# Design review: a minibinder against a bacterial Gfo/Idh/MocA family oxidoreductase

Target, possibly a single domain of the oxidoreductase: MTLRWGIIGCGDVAERKGGPAIWGVKGSELVAVMRRDATKAEDFARRHGARRWYTKAEELLADPEVNAVYVATPPYLHHHYTVKAAEAGKHVMCEKPMAMNVQQCREMITACKEKGVFFRK

Starting minibinder, 88 residues: SDSEEDIVPEMFVSGGYIYLVRLNYVSGRVRVEVAGDPDLTRFMARARIRLTDEELRDILGIEFDYDKAEAAIEARIDRVRAEWEAAQ

Predicted starting complex, target first:
């Protein structure tokens, strides 16, 4: 299957670290990006060829073309967005550090396992 | 058929591919889907990738060691990919 990525938190980390694994790898493409700042989300989408941009993660998670989500927000949001993405049936790639504590990490892994979605730490 | 206990769905990147991987903790079998590449996916399946009982014991310790699991799986995937590339 081809991976069709949405980025939650499309900032400098996404552009310099996780982004190359998305748009530089076979069988993988960037389709949507999200950032609270609409101007920055639109600019990121234009520079990297995403088809859509959003200002709310819920909108990106509802996008039927998105089947995988890269969570590149500040770490305190990793657990929340990973669990939400798994609940929406999306595969998950989450930036380091994975979460704020061991309990959150276990919950993220369990959510992905229970939904049958793949998870990359 | 294999036990379905403790299958770990993992994703990682190597050699210009994304791999969607399931490790069976009981048998040590590794099932691999290569994103967007059905031919390499089939070649991976034919290789019947399996971790040894010793590797499984080391990985499963007191708690599952995701770093050791990833390293062992990646090493096997990289070797099988190299064999496939050499045969092209």
């Amino acid at each position: 299957m081809t991976l069709r990525w949405g980025i939650i938190g499309c900032g400098d980390v996404a552009e310099r670290k996780g982004g190359p694994a998305i748009w530089g790898v076979k069988g993988s493409e960037l389709v949507a990006v999200m950032r609270r700042d609409a101007t920055k989300a639109e600019d990121f989408a234009r520079r990297h060829g995403a088809r859509r941009w959003y200002t709310k993660a819920e909108e990106l998670l509802a996008d039927p073309e998105v089947n995988a989500v890269y969570v590149a927000t500040p770490p305190y949001l990793h657990h929340h967005y990973t669990v939400k993405a798994a609940e929406a049936g999306k595969h998950v790639m989450c930036e380091k550090p994975m979460a704020m504590n061991v309990q959150q990490c276990r919950e993220m892994i369990t959510a992905c396992k229970e939904k049958g979605v793949f998870f990359r730490k | 058929s294999d036990s379905e206990e403790d299958i770990v769905p993992e994703m990682f990147v190597s050699g210009g591919y994304i791999y969607l991987v399931r490790l069976n903790y009981v048998s040590g079998r590794v099932r691999v889907e290569v994103a967007g590449d059905p031919d390499l996916t089939r070649f991976m399946a034919r290789a019947r990738i399996r971790l040894t009982d010793e590797e499984l014991r080391d990985i499963l310790g007191i708690e599952f060691d995701y770093d050791k699991a990833e390293a062992a799986i990646e090493a096997r995937i990289d070797r099988v990919r190299a064999e496939w590339e050499a045969a092209q």

The site combined hydrophobic target side chains, including Leu3, Trp5, Val25 and Phe118, with basic ones such as Lys26, Lys113, Arg120 and Lys121. The starting binder met it mainly with a β-sheet, whose first strand formed a backbone hydrogen bond from Met11 to target Phe119.

All structures, gains, losses and neutral effects described here were computed, not measured. Each step was made on the best design so far, the incumbent, and compared with it.

## 1. E33M

Glu33, in the binder's third strand, hydrogen-bonded to the backbone of target Met1. Replacing it with methionine was predicted to impair binding, and the starting design remained the incumbent. The variant could not be placed reliably on the target. Methionine cannot reproduce a carboxylate's hydrogen bonding, which may explain the loss.

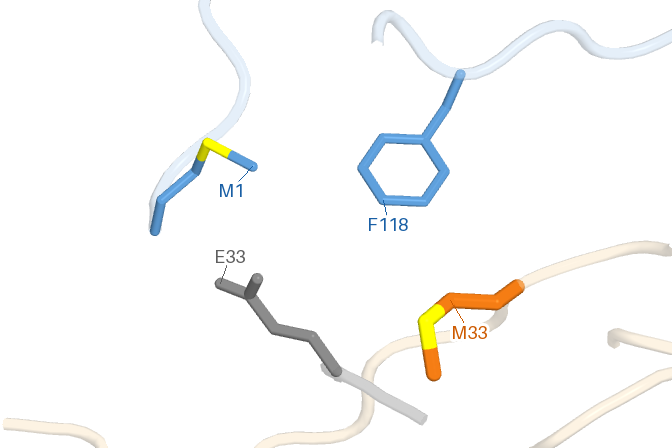
E33M, overlaid on the earlier pose near target Met1 and Phe118, with the old side chain gray, the new one orange and target residues blue. Only one of the repeated predictions is pictured each time, with dashes for its possible hydrogen bonds; the text goes by what most predictions agree on, which may be fewer bonds.

## 2. P9R and E10M

Both changes lay in the binder's first strand, where Pro9 rested against target Lys113 and Phe118, and Glu10 only grazed Phe118 and Phe119. The pair produced a large predicted gain and was carried forward.

Arg9 lay along target Gly116, Val117 and Phe118 and formed a backbone hydrogen bond with Phe119, while Met10 stayed peripheral. Binder Glu5 and Ile7 gained backbone hydrogen bonds to Lys113, and Asp37 met Lys26. Proline lacks an amide hydrogen, so replacing it plausibly extended the strand pairing, but this step could not apportion credit between the changes.

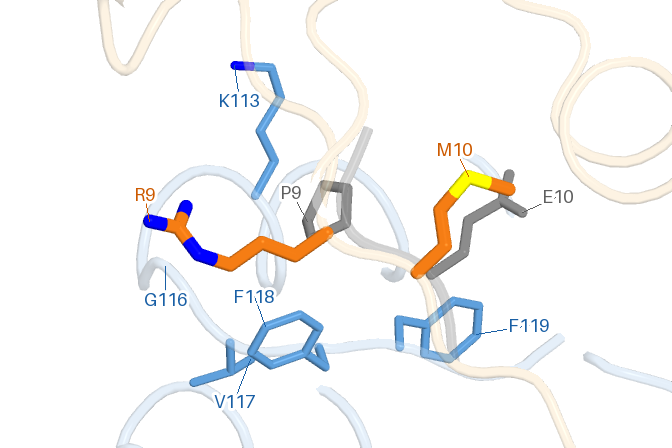
P9R and E10M beside target Lys113 and Gly116 through Phe119.

## 3. D6N

Asp6, in the loop before the binder's first strand, made only glancing contact with target Lys113. With asparagine there, the modelled interaction got stronger, and the variant became the incumbent. Asn6 was just as marginal to the interface, so the contacts did not explain the benefit of removing this charge.

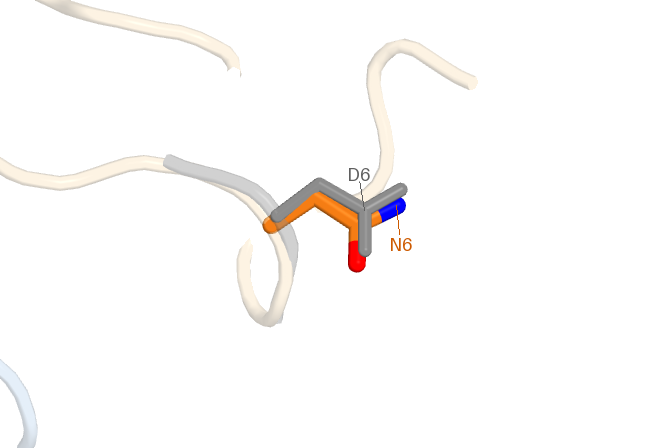
D6N, with no target residue near enough to be drawn.

## 4. V13D

Val13, in the binder's first strand, packed against target Ala21 and Arg120. The predicted effect of aspartate was negative, and valine stayed.

Asp13 formed a salt bridge with Arg120 but gave up the valine's packing. Binder Met11 also lost Phe118 and Tyr66 lost Phe119, although Ala35 reached Leu3. The ion pair probably could not repay the lost nonpolar contact and the cost of stripping water from a carboxylate.

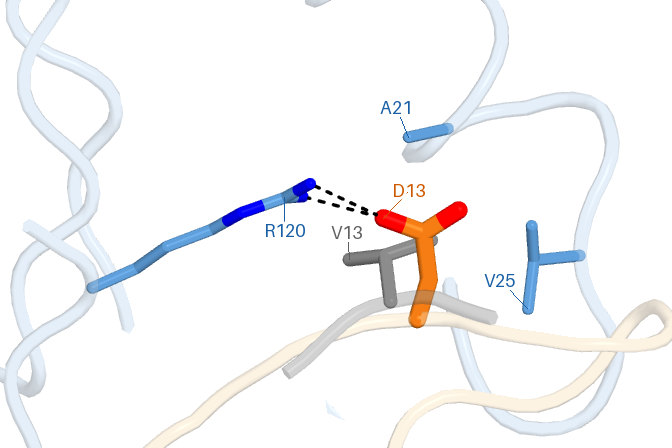
V13D among target Ala21, Val25 and Arg120.

## 5. R9E

Binder Arg9 covered target Gly116 through Phe118 and paired with the Phe119 backbone. Reversing its charge brought a large predicted loss, and the change was dropped.

Glu9 still touched Gly116 and Phe118, but the Val117 contact and the Phe119 hydrogen bond disappeared, as did the bond from binder Glu5 to Lys113. Arginine had made no salt bridge, so weakened strand pairing seemed a likelier cause than charge alone.

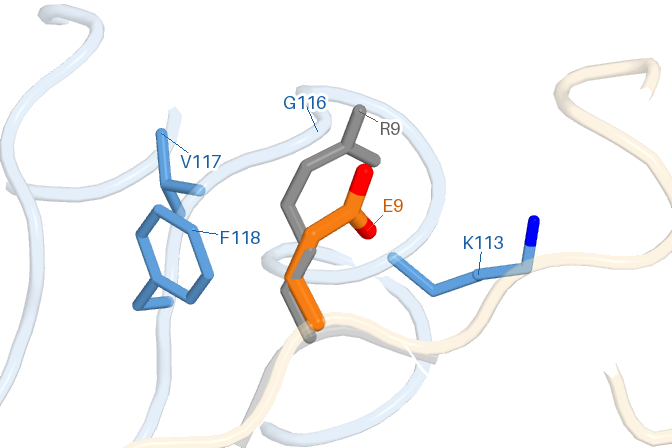
R9E near target Lys113, Gly116, Val117 and Phe118.

## 6. R9L

The same binder arginine, with its contacts from target Gly116 to Phe119, was next exchanged for leucine. This variant was far inferior by the score, so Arg9 remained.

Leu9 kept the packing on Gly116, Val117 and Phe118 but lacked the Phe119 hydrogen bond. Binder Gly16 and Tyr17 gained contact with Lys26, while Tyr66 lost Phe119 and Asp67 lost Lys121, suggesting a shifted pose. Glutamate and leucine both have an amide hydrogen, so merely avoiding proline was insufficient. Arginine apparently favored the backbone pairing in a way they did not.

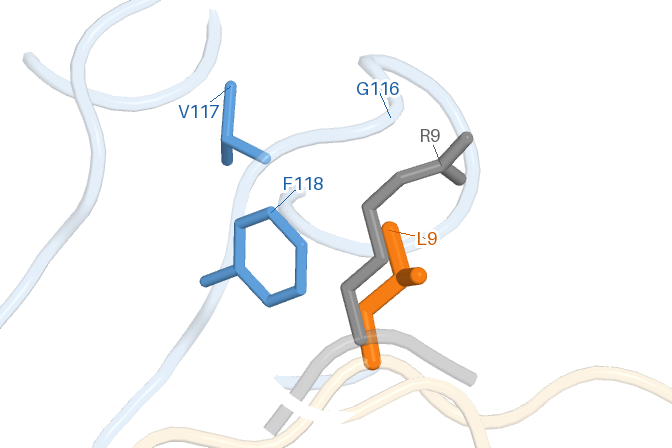
R9L against target Gly116, Val117 and Phe118.

## 7. A35E

Ala35, in the loop after the binder's third strand, sat against target Gly27. Glutamate was predicted to impair binding severely and was not kept.

Glu35 touched Thr2, Leu3 and Gly27 and hydrogen-bonded to the Leu3 backbone. However, binder Gly36 lost its backbone bond to Met1, Asp37 left Lys26, and Val13 left Arg120. Fitting a long, charged side chain here may have displaced the binder, outweighing the added local contacts.

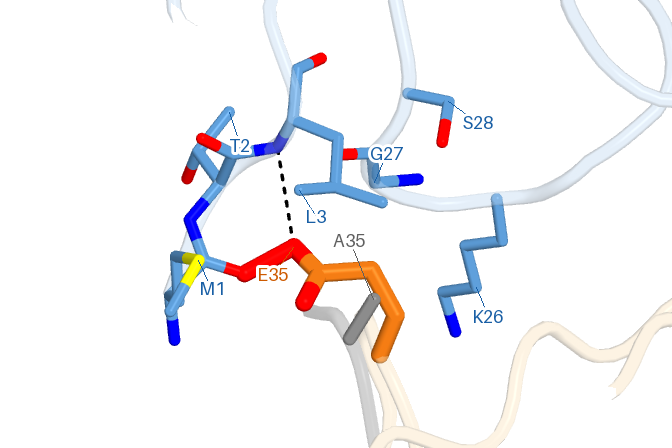
A35E beside target Met1 through Leu3 and Lys26 through Ser28.

## 8. I18K

Ile18, in the binder's second strand, nestled against target Leu3 and Val25. With lysine, the modelled interaction got much weaker, and the incumbent stood. No dependable binding pose emerged. The likely difficulty was forcing a charged amine into a hydrophobic patch that suited the branched isoleucine.

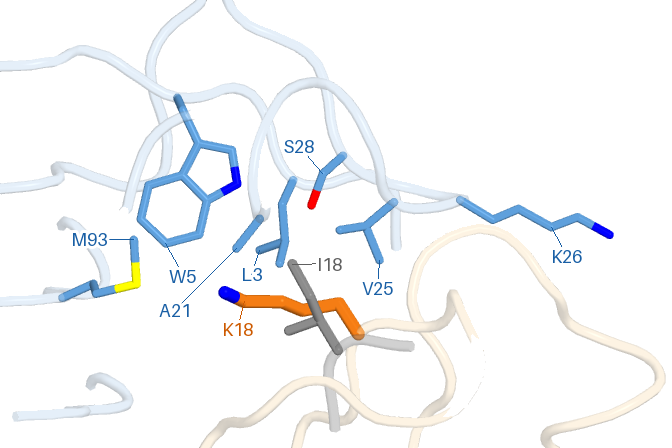
I18K among target Leu3, Trp5, Ala21, Val25 and Met93.

## 9. L20Y and E33Q

Leu20, in the binder's second strand, packed against target Met1 and Phe118, while Glu33 touched Met1 and bonded to its backbone. Together the changes gave a large predicted loss, and neither was retained.

The complex had no trustworthy pose from which to read contacts. Tyrosine may have been too bulky, or glutamine may have weakened the bond to Met1. The latter would fit step 1, where the carboxylate was also removed, but neither change was tested alone.

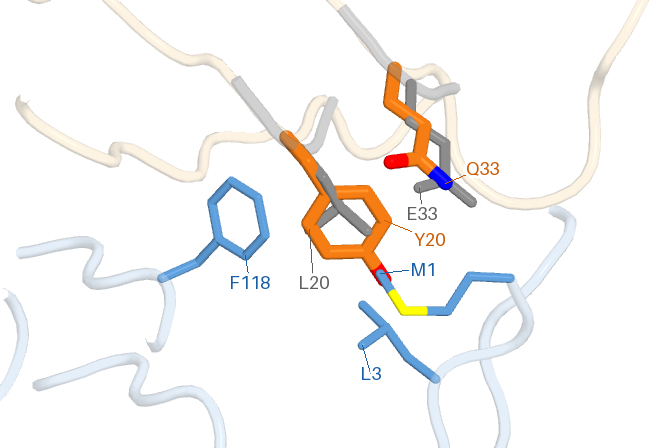
L20Y and E33Q near target Met1, Leu3 and Phe118.

## 10. E63D

Binder Glu63, a loop residue, formed a salt bridge with target Arg106. Shortening it to aspartate left predicted binding essentially unchanged, and the incumbent was kept. Asp63 preserved the bridge and also packed against Arg106, whose flexible side chain could presumably accommodate either acid.

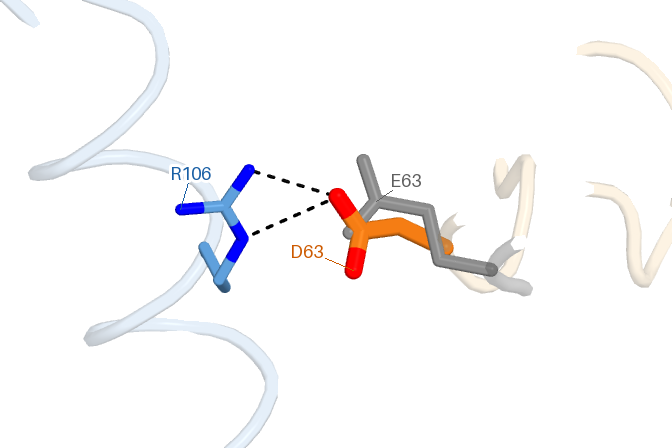
E63D next to target Arg106.

## 11. A35P

Binder Ala35, resting on target Gly27, was changed to proline. The predicted effect was neutral, so alanine stayed. Pro35 kept Gly27 and added Leu3, while binder Asp37 lost its packing and salt bridge with Lys26. The compact ring seemed to fit, perhaps trading one modest contact for another.

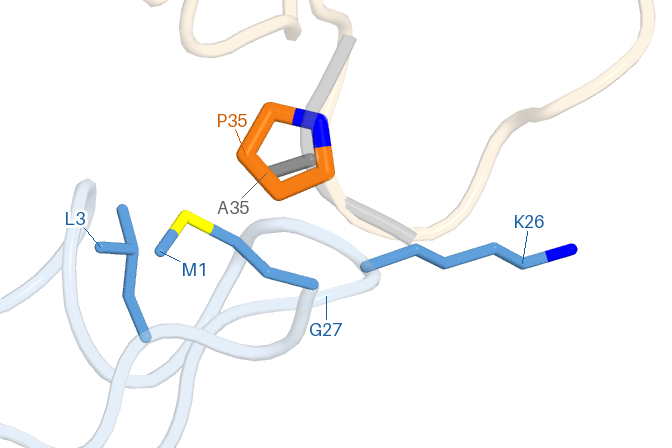
A35P near target Met1, Leu3, Lys26 and Gly27.

## 12. A35V and E63Q

These changes replaced binder Ala35, against target Gly27, and Glu63, the partner of Arg106. The variant was about level by the score and was not adopted.

Val35 touched Leu3 and Gly27, and Gln63 packed against Arg106 with a hydrogen bond in place of the salt bridge. The binder's Gly36 bond to Met1 and Asp37 contacts with Lys26 vanished. Both changes appeared tolerable, though opposing effects could have cancelled. Losing those loop contacts therefore probably did not, by itself, explain step 7.

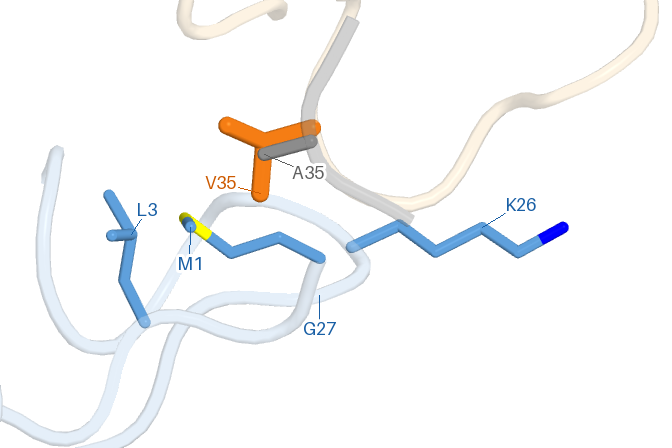
A35V beside target Met1, Leu3, Lys26 and Gly27.

## 13. A35G

Glycine removed the methyl group that binder Ala35 placed against target Gly27. The predicted effect was strongly negative, and the change was discarded.

Gly35 only brushed Met1, Lys26 and Gly27. Binder Met11 reached His91 and Val92, and Arg9 bonded to the Gly116 backbone, but Tyr66 lost Phe119 and, as with Glu35, Val13 lost Arg120. Taken together, the variants suggested that a compact nonpolar side chain at position 35 seated the binder, whereas glycine offered too little packing and too much flexibility.

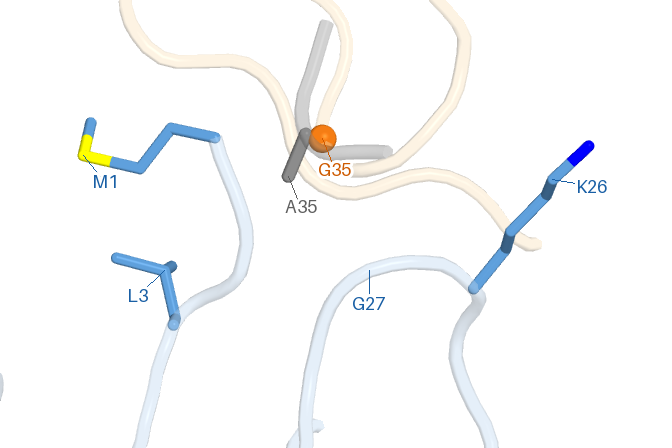
A35G near target Met1, Leu3, Lys26 and Gly27.

## 14. L60D

Leu60, in a binder loop, had no persistent contact with the target. Aspartate was predicted to improve binding, and this variant became the incumbent.

Asp60 made no lasting contact either, and binder Glu63 lost its bridge to Arg106 while Tyr66 lost its packing and hydrogen bond with Phe119. The contacts thus did not account for the gain, although long-range attraction to the basic site was one possibility. The result also cautioned against blaming earlier losses on the separation of Tyr66 from Phe119.

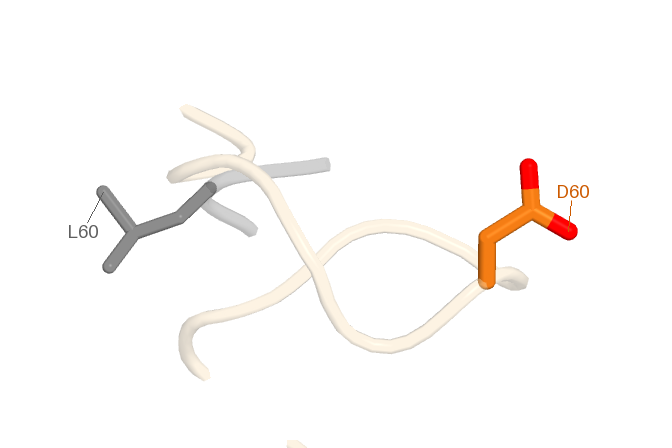
L60D, with the old binder overlaid on the new pose and no target residue close enough to show.

## 15. G16L

Gly16, in the turn between the binder's first two strands, lightly touched target Val25 and Lys26. Leucine gave a predicted loss, so glycine was retained. Leu16 engaged those residues no more closely. It may have strained a turn that relied on glycine's backbone freedom, without adding packing in return.

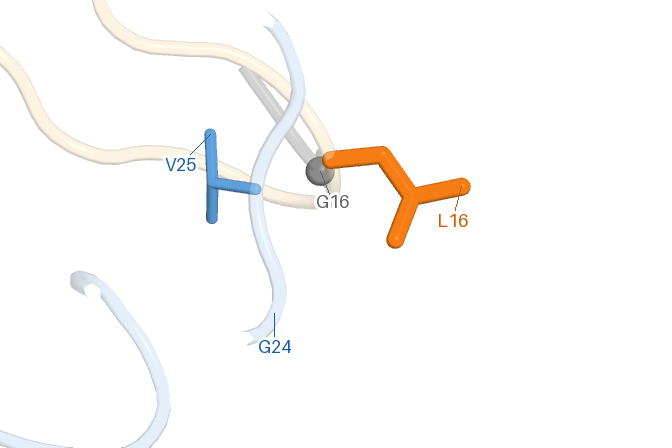
G16L near target Gly24 and Val25.

## 16. R22E

Arg22, in the binder's second strand, lay against target Phe118. With glutamate, the modelled interaction was about as strong as before, and the incumbent remained. Glu22 also packed on the ring, suggesting that the aliphatic part of the side chain mattered more than its charge.

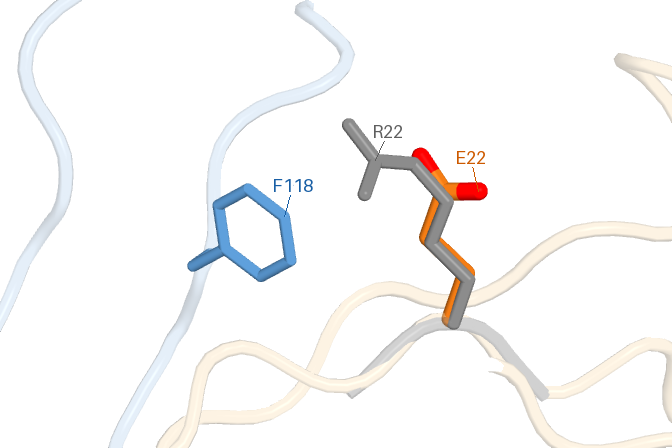
R22E against target Phe118.

## The final design and what the target wants

The best design came from step 14 and carried D6N, P9R, E10M and L60D. It was far superior to the start by the score, with a confidently predicted interface.

Final sequence: SDSEENIVRMMFVSGGYIYLVRLNYVSGRVRVEVAGDPDLTRFMARARIRLTDEELRDIDGIEFDYDKAEAAIEARIDRVRAEWEAAQ

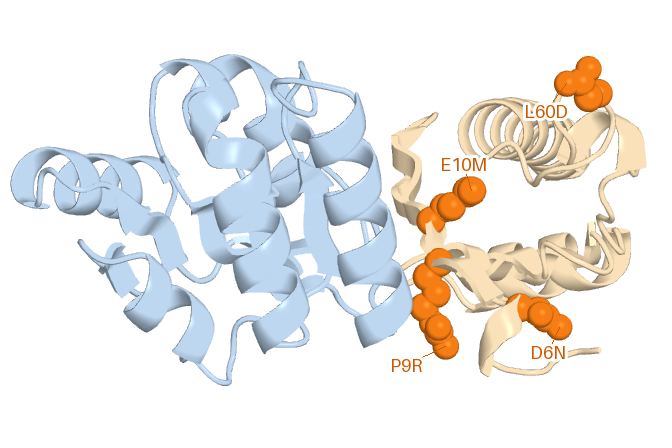
The final complex, with the target pale blue, the binder pale orange and side chains that differ from the start as orange spheres.

The predictions favored a binder whose first strand paired with target Phe119 through the backbones of residues 9 and 11, with arginine at position 9 rather than glutamate or leucine. Beside it lay a nonpolar surface: binder Met11 on Trp5, Phe118 and Arg120, Val13 on Arg120, Ile18 on Leu3 and Val25, and Leu20 on Met1, Leu3 and Phe118. Met11 was never varied, and Leu20 only in a pair.

Around this core, the predictions favored binder Glu33 against target Met1, glycine at 16, and a compact side chain at 35, such as alanine, proline or probably valine. Positions 22 and 63 tolerated the alternatives tried, while Asn6 and Asp60 helped for reasons the contacts left open. Binder Tyr66, Asp67 and Glu70 surrounded target Lys121 but went untested.

The changes to avoid, by these predictions, were charges at binder positions 13, 18 and 35, even where they offered a new polar bond, along with glycine at 35 and loss of the carboxylate at 33.